Q: What surface does this 64-residue minibinder cover on its target, an mRNA interferase?

Target sequence: MPEYKRGDVWLANLNPVTGSEQGRTRPVIIIQNEIANEYSPVVIIAAMTTTVGSQKYPTEVHVSAPEGGLRRDSVILLNQIRTIDKKRLIERWGRLSPKTMKKLDEALKISLGLVPL

Starting binder: MTLEERAALAGANPDGPEYDRVADQIIDRLNDLEEAGAPEEEIERLIEVIRSFYRRMRAAKEAQ

In silico complex, binder last:
């Protein structure tokens, strides 16, 4: 059985979507706690996008290939958090470093209003 | 060659010149099919092609 761990990069099918939601099949990062990762039928993820832009927002974390199994430099969007069924996860590409996860944790706190800007 | 056949060959040769292009193409094709409203059976078949592609890549790397 596949294991789901916080910090894992997975290719995921995010379709169908409504409105301005991030869709398409794309890499995502598991941000859910490990107890829920083991026992829940769903997983909480943050979406990723490839980027050419240089804008830096406090809810974004830049990741350089080949970290996490990425083939292209990417940006994690901590303002694009979803709970999805584990069936949407297609293939595990790799895992982010602890250093990147620290940056992700800070961006997540900002996105959720848990700390001030 | 069909996309499935190209995916099988490219997956088995992860250091080859076609690997990255085919990896992008199978994901792009899945997105195109979903946007076009393709039948679920066709979507599921392509997802299995994608899984097989990565399974072959892992097998090829383990053989090194």
């Amino acid at each position: 059985m596949p294991e789901y761990k916080r910090g894992d990069v997975w290719l995921a099918n995010l379709n169908p979507v409504t409105g301005s939601e991030q869709g398409r099949t794309r890499p995502v990062i598991i941000i859910q706690n490990e107890i829920a990762n083991e026992y829940s039928p769903v997983v909480i993820i943050a979406a990723m996008t490839t980027t050419v832009g240089s804008q830096k927002y406090p809810t974004e974390v830049h990741v350089s290939a080949p970290e996490g199994g990425l083939r292209r430099d990417s940006v994690i969007l901590l303002n694009q958090i979803r709970t999805i069924d584990k069936k949407r996860l297609i293939e595990r590409w790799g895992r982010l470093s602890p250093k990147t996860m620290k940056k992700l944790d800070e961006a997540l706190k900002i996105s959720l209003g848990l700390v001030p800007l | 060659m069909t996309l499935e056949e190209r995916a099988a060959l490219a997956g088995a040769n992860p250091d080859g010149p076609e690997y990255d292009r085919v990896a992008d193409q199978i994901i792009d094709r899945l997105n195109d099919l979903e946007e076009a409203g393709a039948p679920e059976e066709e979507i599921e078949r392509l997802i299995e092609v994608i899984r097989s592609f990565y399974r072959r890549m892992r097998a090829a790397k383990e053989a090194q």

A: Its second and third helices lie across a patch of strands and neighbouring loops. There the target offers hydrophobic L11, I90 and W93, polar N13, N15 and T25, acidic E91, and basic R24, R71 and R72. All structures and binding effects here are inferred by computation rather than observed. Each mutant is compared with the working design, the best so far.

Q: Do E34→I and I47→M together make the binder stickier?

A: No, it is predicted to be less sticky. Originally, E34 hydrogen-bonds to target N13 and rests against N15, while I47 touches target I90. The mutant has no reliable modelled placement, so its contacts are unknown, and the starting design stays.

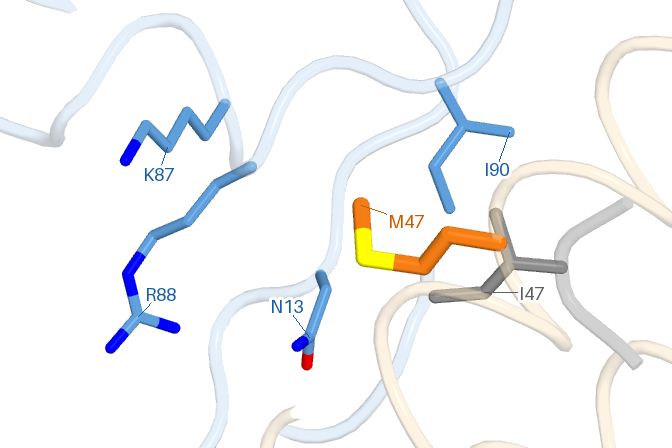
I47→M near target N13, K87, R88 and I90, with the old side chain gray, the new one orange and target residues blue. In every panel, a dashed line is a polar contact in that particular model; a bond that most other predictions lack is treated as absent in the text.

Q: Is binding preserved, improved or reduced with E34→I alone?

A: Reduced, in the prediction, again without a dependable pose. This mutation is enough to do harm by itself. Isoleucine's side chain cannot hydrogen-bond, so it is probably a poor neighbour for the amides of target N13 and N15.

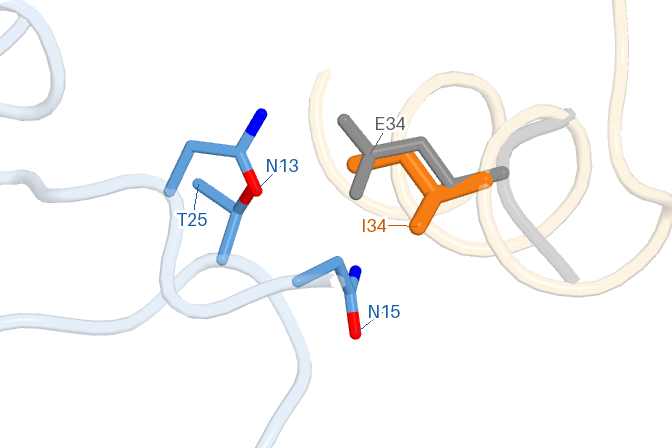
E34→I, laid onto the earlier design's pose, near target N13, N15 and T25.

Q: What's the likely effect of E34→Y with E35→D?

A: Likely no real change, so neither is kept. Y34 retains the hydrogen bond to target N13 and lies against both N13 and N15, while D35 preserves the salt bridge to target R24. Each replacement seems able to do its predecessor's polar job.

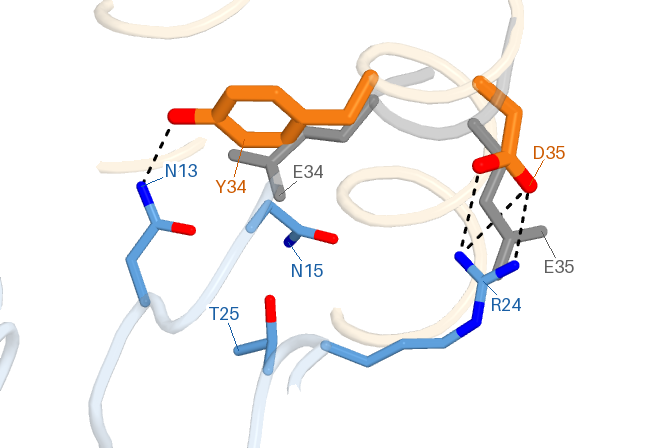
E34→Y and E35→D beside target N13, N15, R24 and T25.

Q: Does I47→L make the binder stickier?

A: No, it is predicted to be about equally sticky, and I47 stays. Leucine leans on target N13 instead of I90. The binder's R51 shifts its backbone hydrogen bonding from target L89 and I90 to K87, and its Y54 trades target W93 for L11. These exchanges appear to even out.

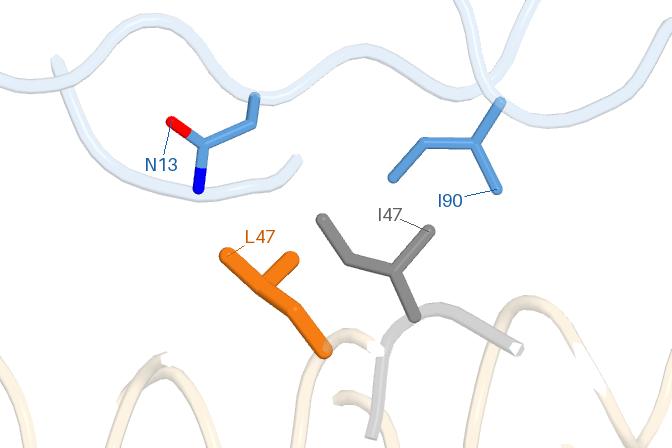
I47→L with target N13 and I90.

Q: Is binding preserved, improved or reduced following N31→S and I47→Y?

A: Predicted binding is reduced. N31 sits against target R24 and T25 and hydrogen-bonds to the T25 backbone, while I47 meets target I90. Serine may be too short, or tyrosine awkward in that space, but the mutant's placement is too uncertain to tell.

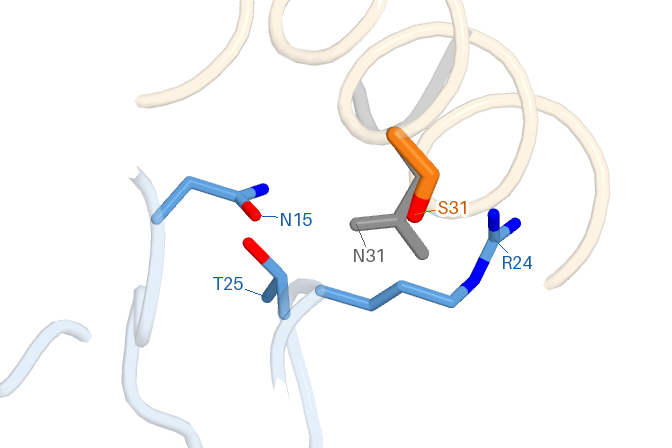
N31→S, laid onto the earlier design's pose, near target N15, R24 and T25.

Q: What's the likely effect of Y54→H with R58→T?

A: Likely a loss in binding. Y54 rests on target E91 and W93, and R58 forms a salt bridge with that glutamate. No trustworthy pose emerges for the mutant. The pair shrinks an aromatic surface and removes a positive charge, and either could account for the loss.

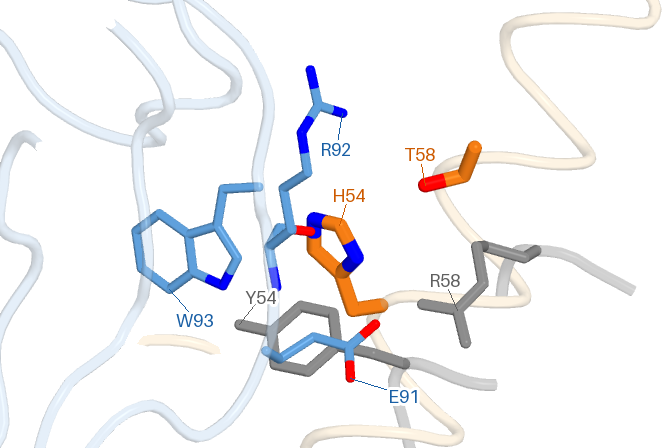
Y54→H and R58→T beside target E91, R92 and W93.

Q: Do Y19→F and E34→T make the binder stickier?

A: Yes, it is predicted to be stickier, and this becomes the working design. Y19 has no consistent target contact, whereas F19 lies against target R71, whose long side chain and flat tip suit an aromatic ring. T34 stays against target N15, though the hydrogen bond to N13 is absent in this model.

Elsewhere, the binder's P14 backbone gains a hydrogen bond to target R71, and its R55 pairs with target E91. Its D24 loses a salt bridge to target R71, and its R51 a bond to the target's L89 backbone. Neither mutation can be credited alone.

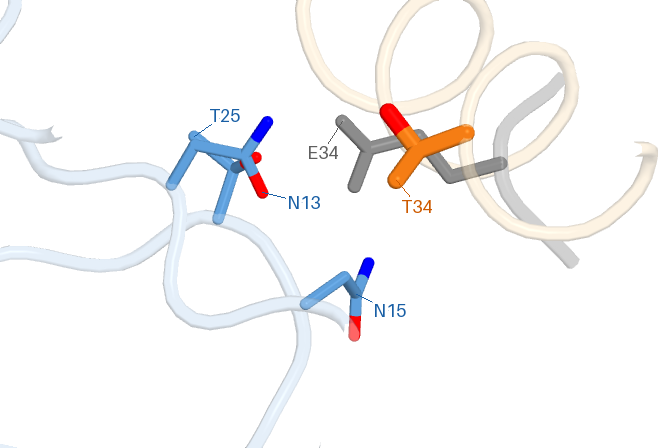
E34→T beside target N13, N15 and T25.

Q: Is binding preserved, improved or reduced following F19→K and I50→V?

A: Greatly reduced, by prediction, with no credible pose. Lysine replaces the ring against target R71 with a like charge, which may be repelled. Valine shortens a residue that only grazes target L11 and I90. Their separate effects are unknown.

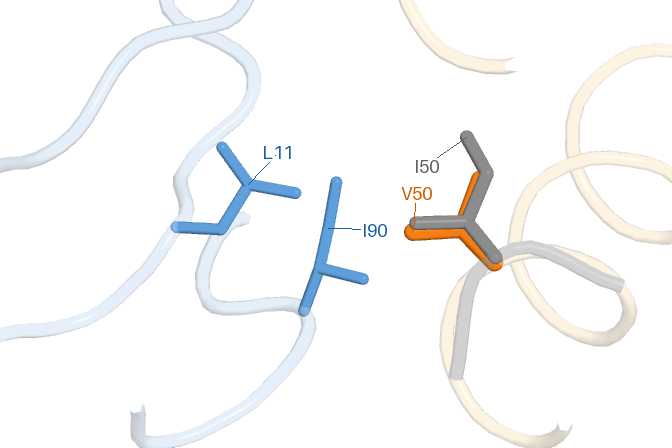
I50→V near target L11 and I90.

Q: What's the likely effect of P14→A with E35→K?

A: Likely a loss in binding. Alanine keeps the backbone hydrogen bond to target R71, but K35 gives up the salt bridge to target R24 and merely brushes G19. The charge reversal is the more visible suspect, although losing proline could also loosen the binder's loop.

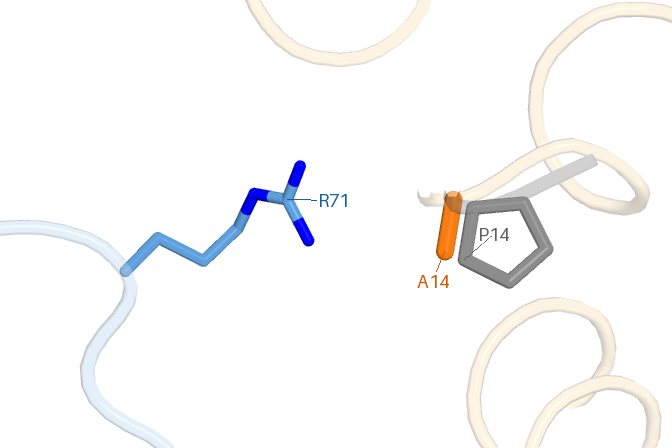
P14→A with target R71.

Q: Do E40→D and R58→K make the binder stickier?

A: Yes, the prediction is stickier, and both join the working design. Position 40 has no lasting target contact with either residue. Like the arginine, K58 lies against target E91, forms a salt bridge with it and hydrogen-bonds to the target's R92 backbone. The contacts do not explain the gain.

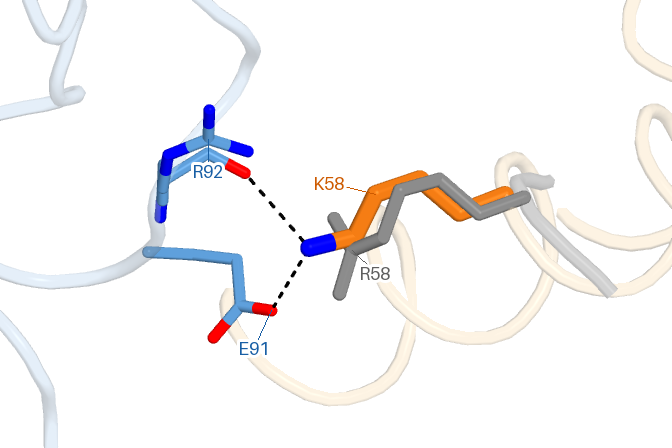
R58→K beside target E91 and R92.

Q: Is binding preserved, improved or reduced following N31→D?

A: Predicted binding is improved, and D31 is carried forward. Aspartate keeps the hydrogen bonds that asparagine makes in the working design, to target N15 and T25, including the T25 backbone. It adds a salt bridge to target R24. The binder's D28 also pairs with that arginine, and its L30 gains contact with target N13. The likely advantage is a well-placed negative charge with almost no change in shape.

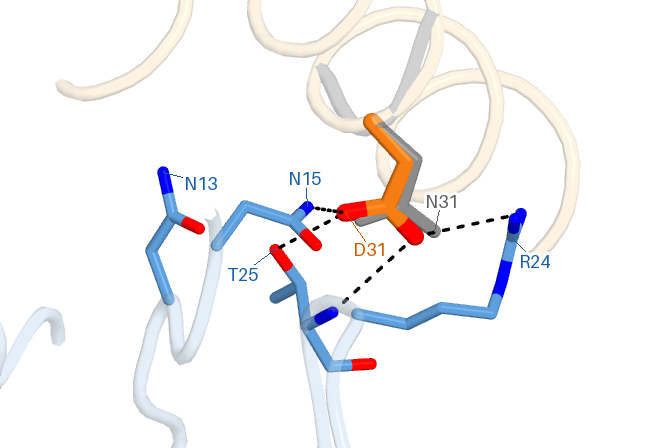
N31→D among target N13, N15, R24 and T25.

Q: What's the likely effect of D20→E with D24→E?

A: Likely a loss in binding. E20 keeps the salt bridge to target R71 and also rests against it, but E24 loses the one to target R72 and finds no steady partner. The charges are unchanged, which suggests that side-chain length matters here too.

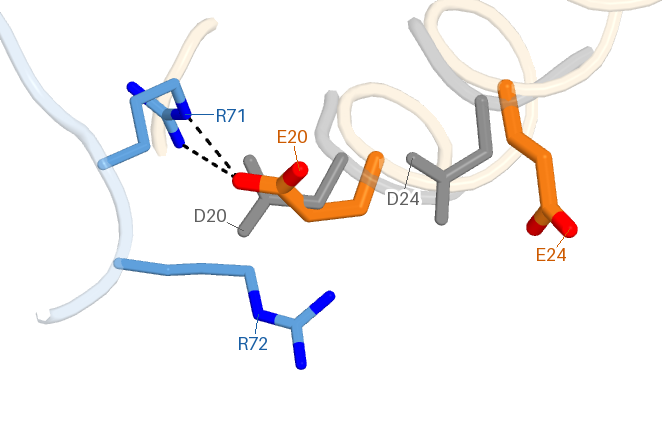
D20→E and D24→E near target R71 and R72.

Q: Does M57→L make the binder stickier?

A: No, it is predicted to be much less sticky. Both residues only skim target R71, so the contacts leave this large drop unexplained. Branched leucine might fit less well within the binder itself, but that is conjecture.

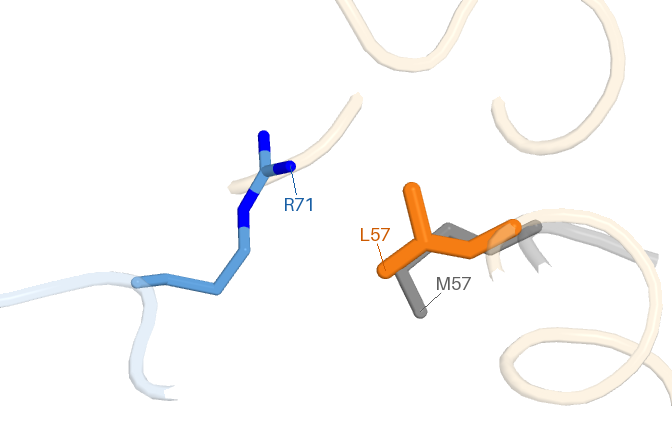
M57→L near target R71.

Q: Is binding preserved, improved or reduced following D20→Y and K61→A?

A: Sharply reduced in the prediction, and the mutant cannot be placed reliably. Tyrosine removes the charge that D20 pairs with target R71. Alanine removes a positive charge near that same arginine, which might be expected to help. The lost salt bridge is a plausible cause, though it is not isolated.

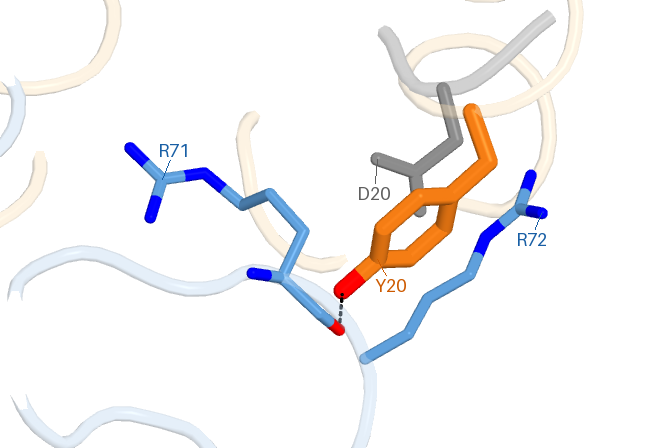
D20→Y near target R71 and R72.

Q: What's the likely effect of L30→Y with R51→M?

A: Likely a large loss in binding. Y30 keeps leucine's contacts with target N13 and T25, adds a hydrogen bond to N13 and reaches I90. M51 still touches target I90 but cannot make arginine's hydrogen bonds to the target backbone at L89 and I90. The binder's D31 and T34 also lose their hydrogen bonds to target N15 and N13, respectively, while its D32 and E35 find partners in target R24 and N15. The new contacts apparently fail to make up for the old.

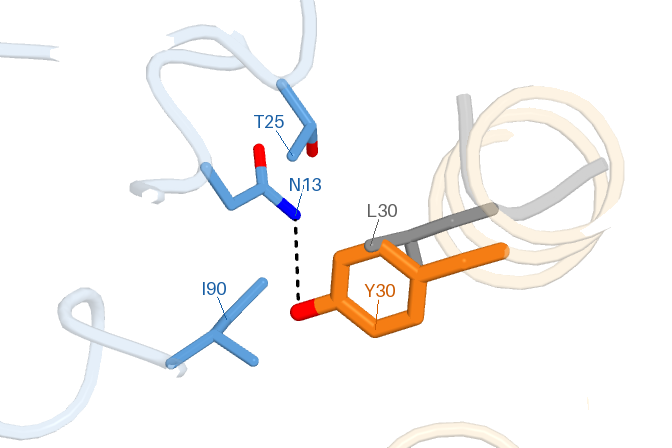
L30→Y beside target N13, T25 and I90.

Q: Does I47→F make the binder stickier?

A: No, about equally sticky is the prediction, so I47 remains. The ring keeps contact with target I90 and extends to N13 and R88, while the binder's T34 switches its hydrogen bond from target N13 to N15. Together with the leucine result, this suggests some room for different hydrophobic shapes, without a reward for extra bulk.

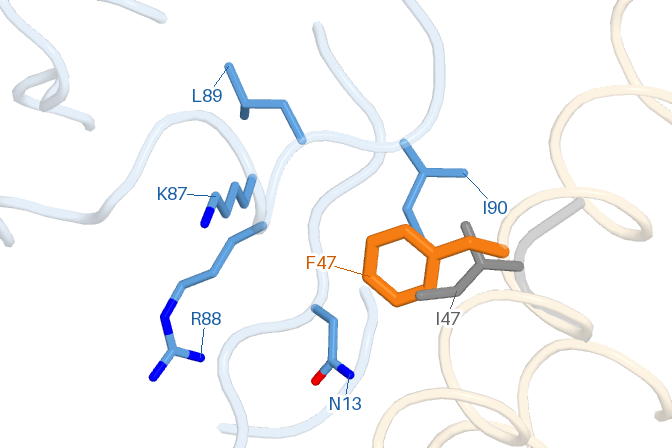
I47→F among target N13, K87, R88, L89 and I90.

Q: Is binding preserved, improved or reduced following D24→K and I50→F?

A: Predicted binding is heavily reduced. K24 loses the salt bridge to target R72 and makes no consistent contact. F50 meets target L11, whereas I50 touches I90 in the working design. The binder's L30, R51 and Y54 lose their packing against target N13, I90 and L11, respectively. The reversed charge, crowding by the ring, or both could be responsible.

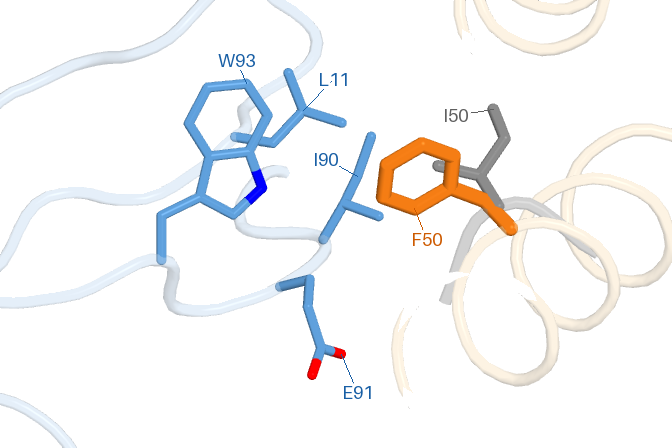
I50→F near target L11, I90, E91 and W93.

Q: What's the likely effect of R51→E?

A: Likely a large loss in binding, from this mutation alone. Glutamate still touches target I90, but the hydrogen bonds to the target's L89 and I90 backbone disappear. Farther away, the binder's D28 and D31 lose their salt bridges to target R24. Arginine can donate hydrogen bonds to backbone carbonyls, while glutamate and methionine cannot, which would fit the losses in both mutants that replace it.

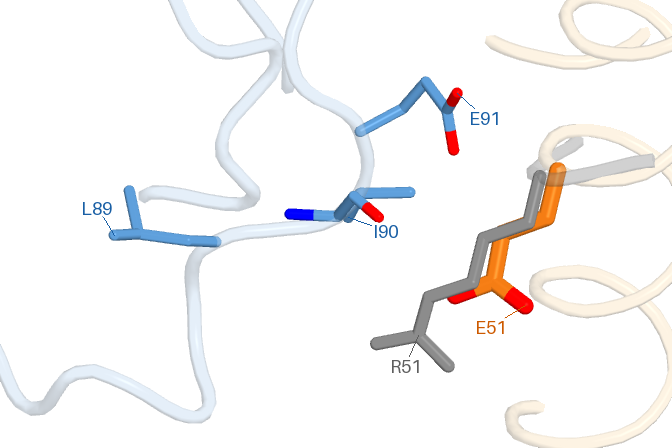
R51→E beside target L89, I90 and E91.

Q: Do L30→Q and K58→E make the binder stickier?

A: No, it is predicted to be less sticky. Q30 exchanges leucine's packing against target N13 and T25 for a hydrogen bond to T25. E58 loses lysine's hold on target E91 and the R92 backbone, plausibly because the glutamates repel. Hydrogen bonds around target N13 and N15 also rearrange, so the cause is not settled.

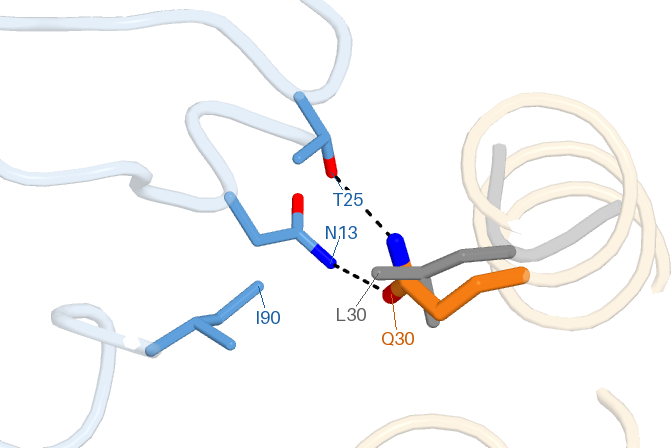
L30→Q near target N13, T25 and I90.

Q: Which design comes out best overall?

A: The working design carrying Y19→F, N31→D, E34→T, E40→D and R58→K. It is predicted to bind far better than the start, with a confidently modelled interface in which T34 also hydrogen-bonds to target N13.

Final binder: MTLEERAALAGANPDGPEFDRVADQIIDRLDDLTEAGAPDEEIERLIEVIRSFYRRMKAAKEAQ

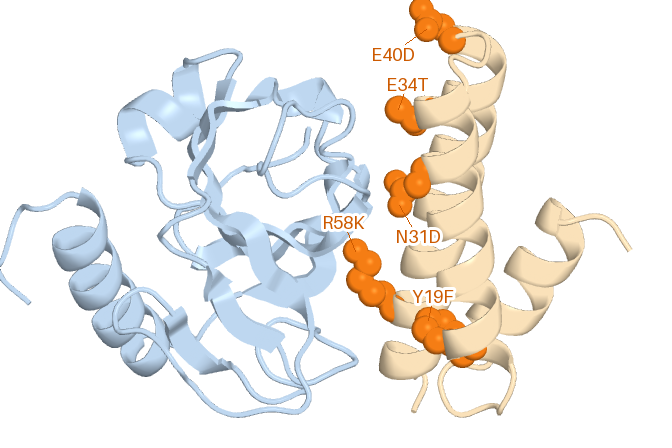
The whole final complex, with the target pale blue, the binder pale orange and side chains that differ from the start as orange spheres.

Q: What does this target want from a binder?

A: The predictions favor acidic residues facing its arginines: binder D20 at R71, D24 at R72, and D28 and D31 at R24. Along the target's L89 to R92 stretch, they favor positive hydrogen-bond donors, with binder R51 reaching the backbone and R55 and K58 pairing with E91. The clearest evidence from single mutations is for D31 and R51.

Between these charged groups, binder I27, L30, I47, I50 and Y54 provide hydrophobic cover over target L11, T25, I90 and W93, and the ring of binder F19 rests on target R71. Binder position 34 appears to need a polar group beside target N13 and N15, while position 47 accepts leucine or phenylalanine.

The predictions argue against isoleucine at binder position 34, glutamate at 51 and leucine at 57. Less certainly, because these mutations come in pairs, they discourage lysine facing the target's arginines, glutamate facing its E91, lengthening the binder's D20 and D24 together, and resizing its I50.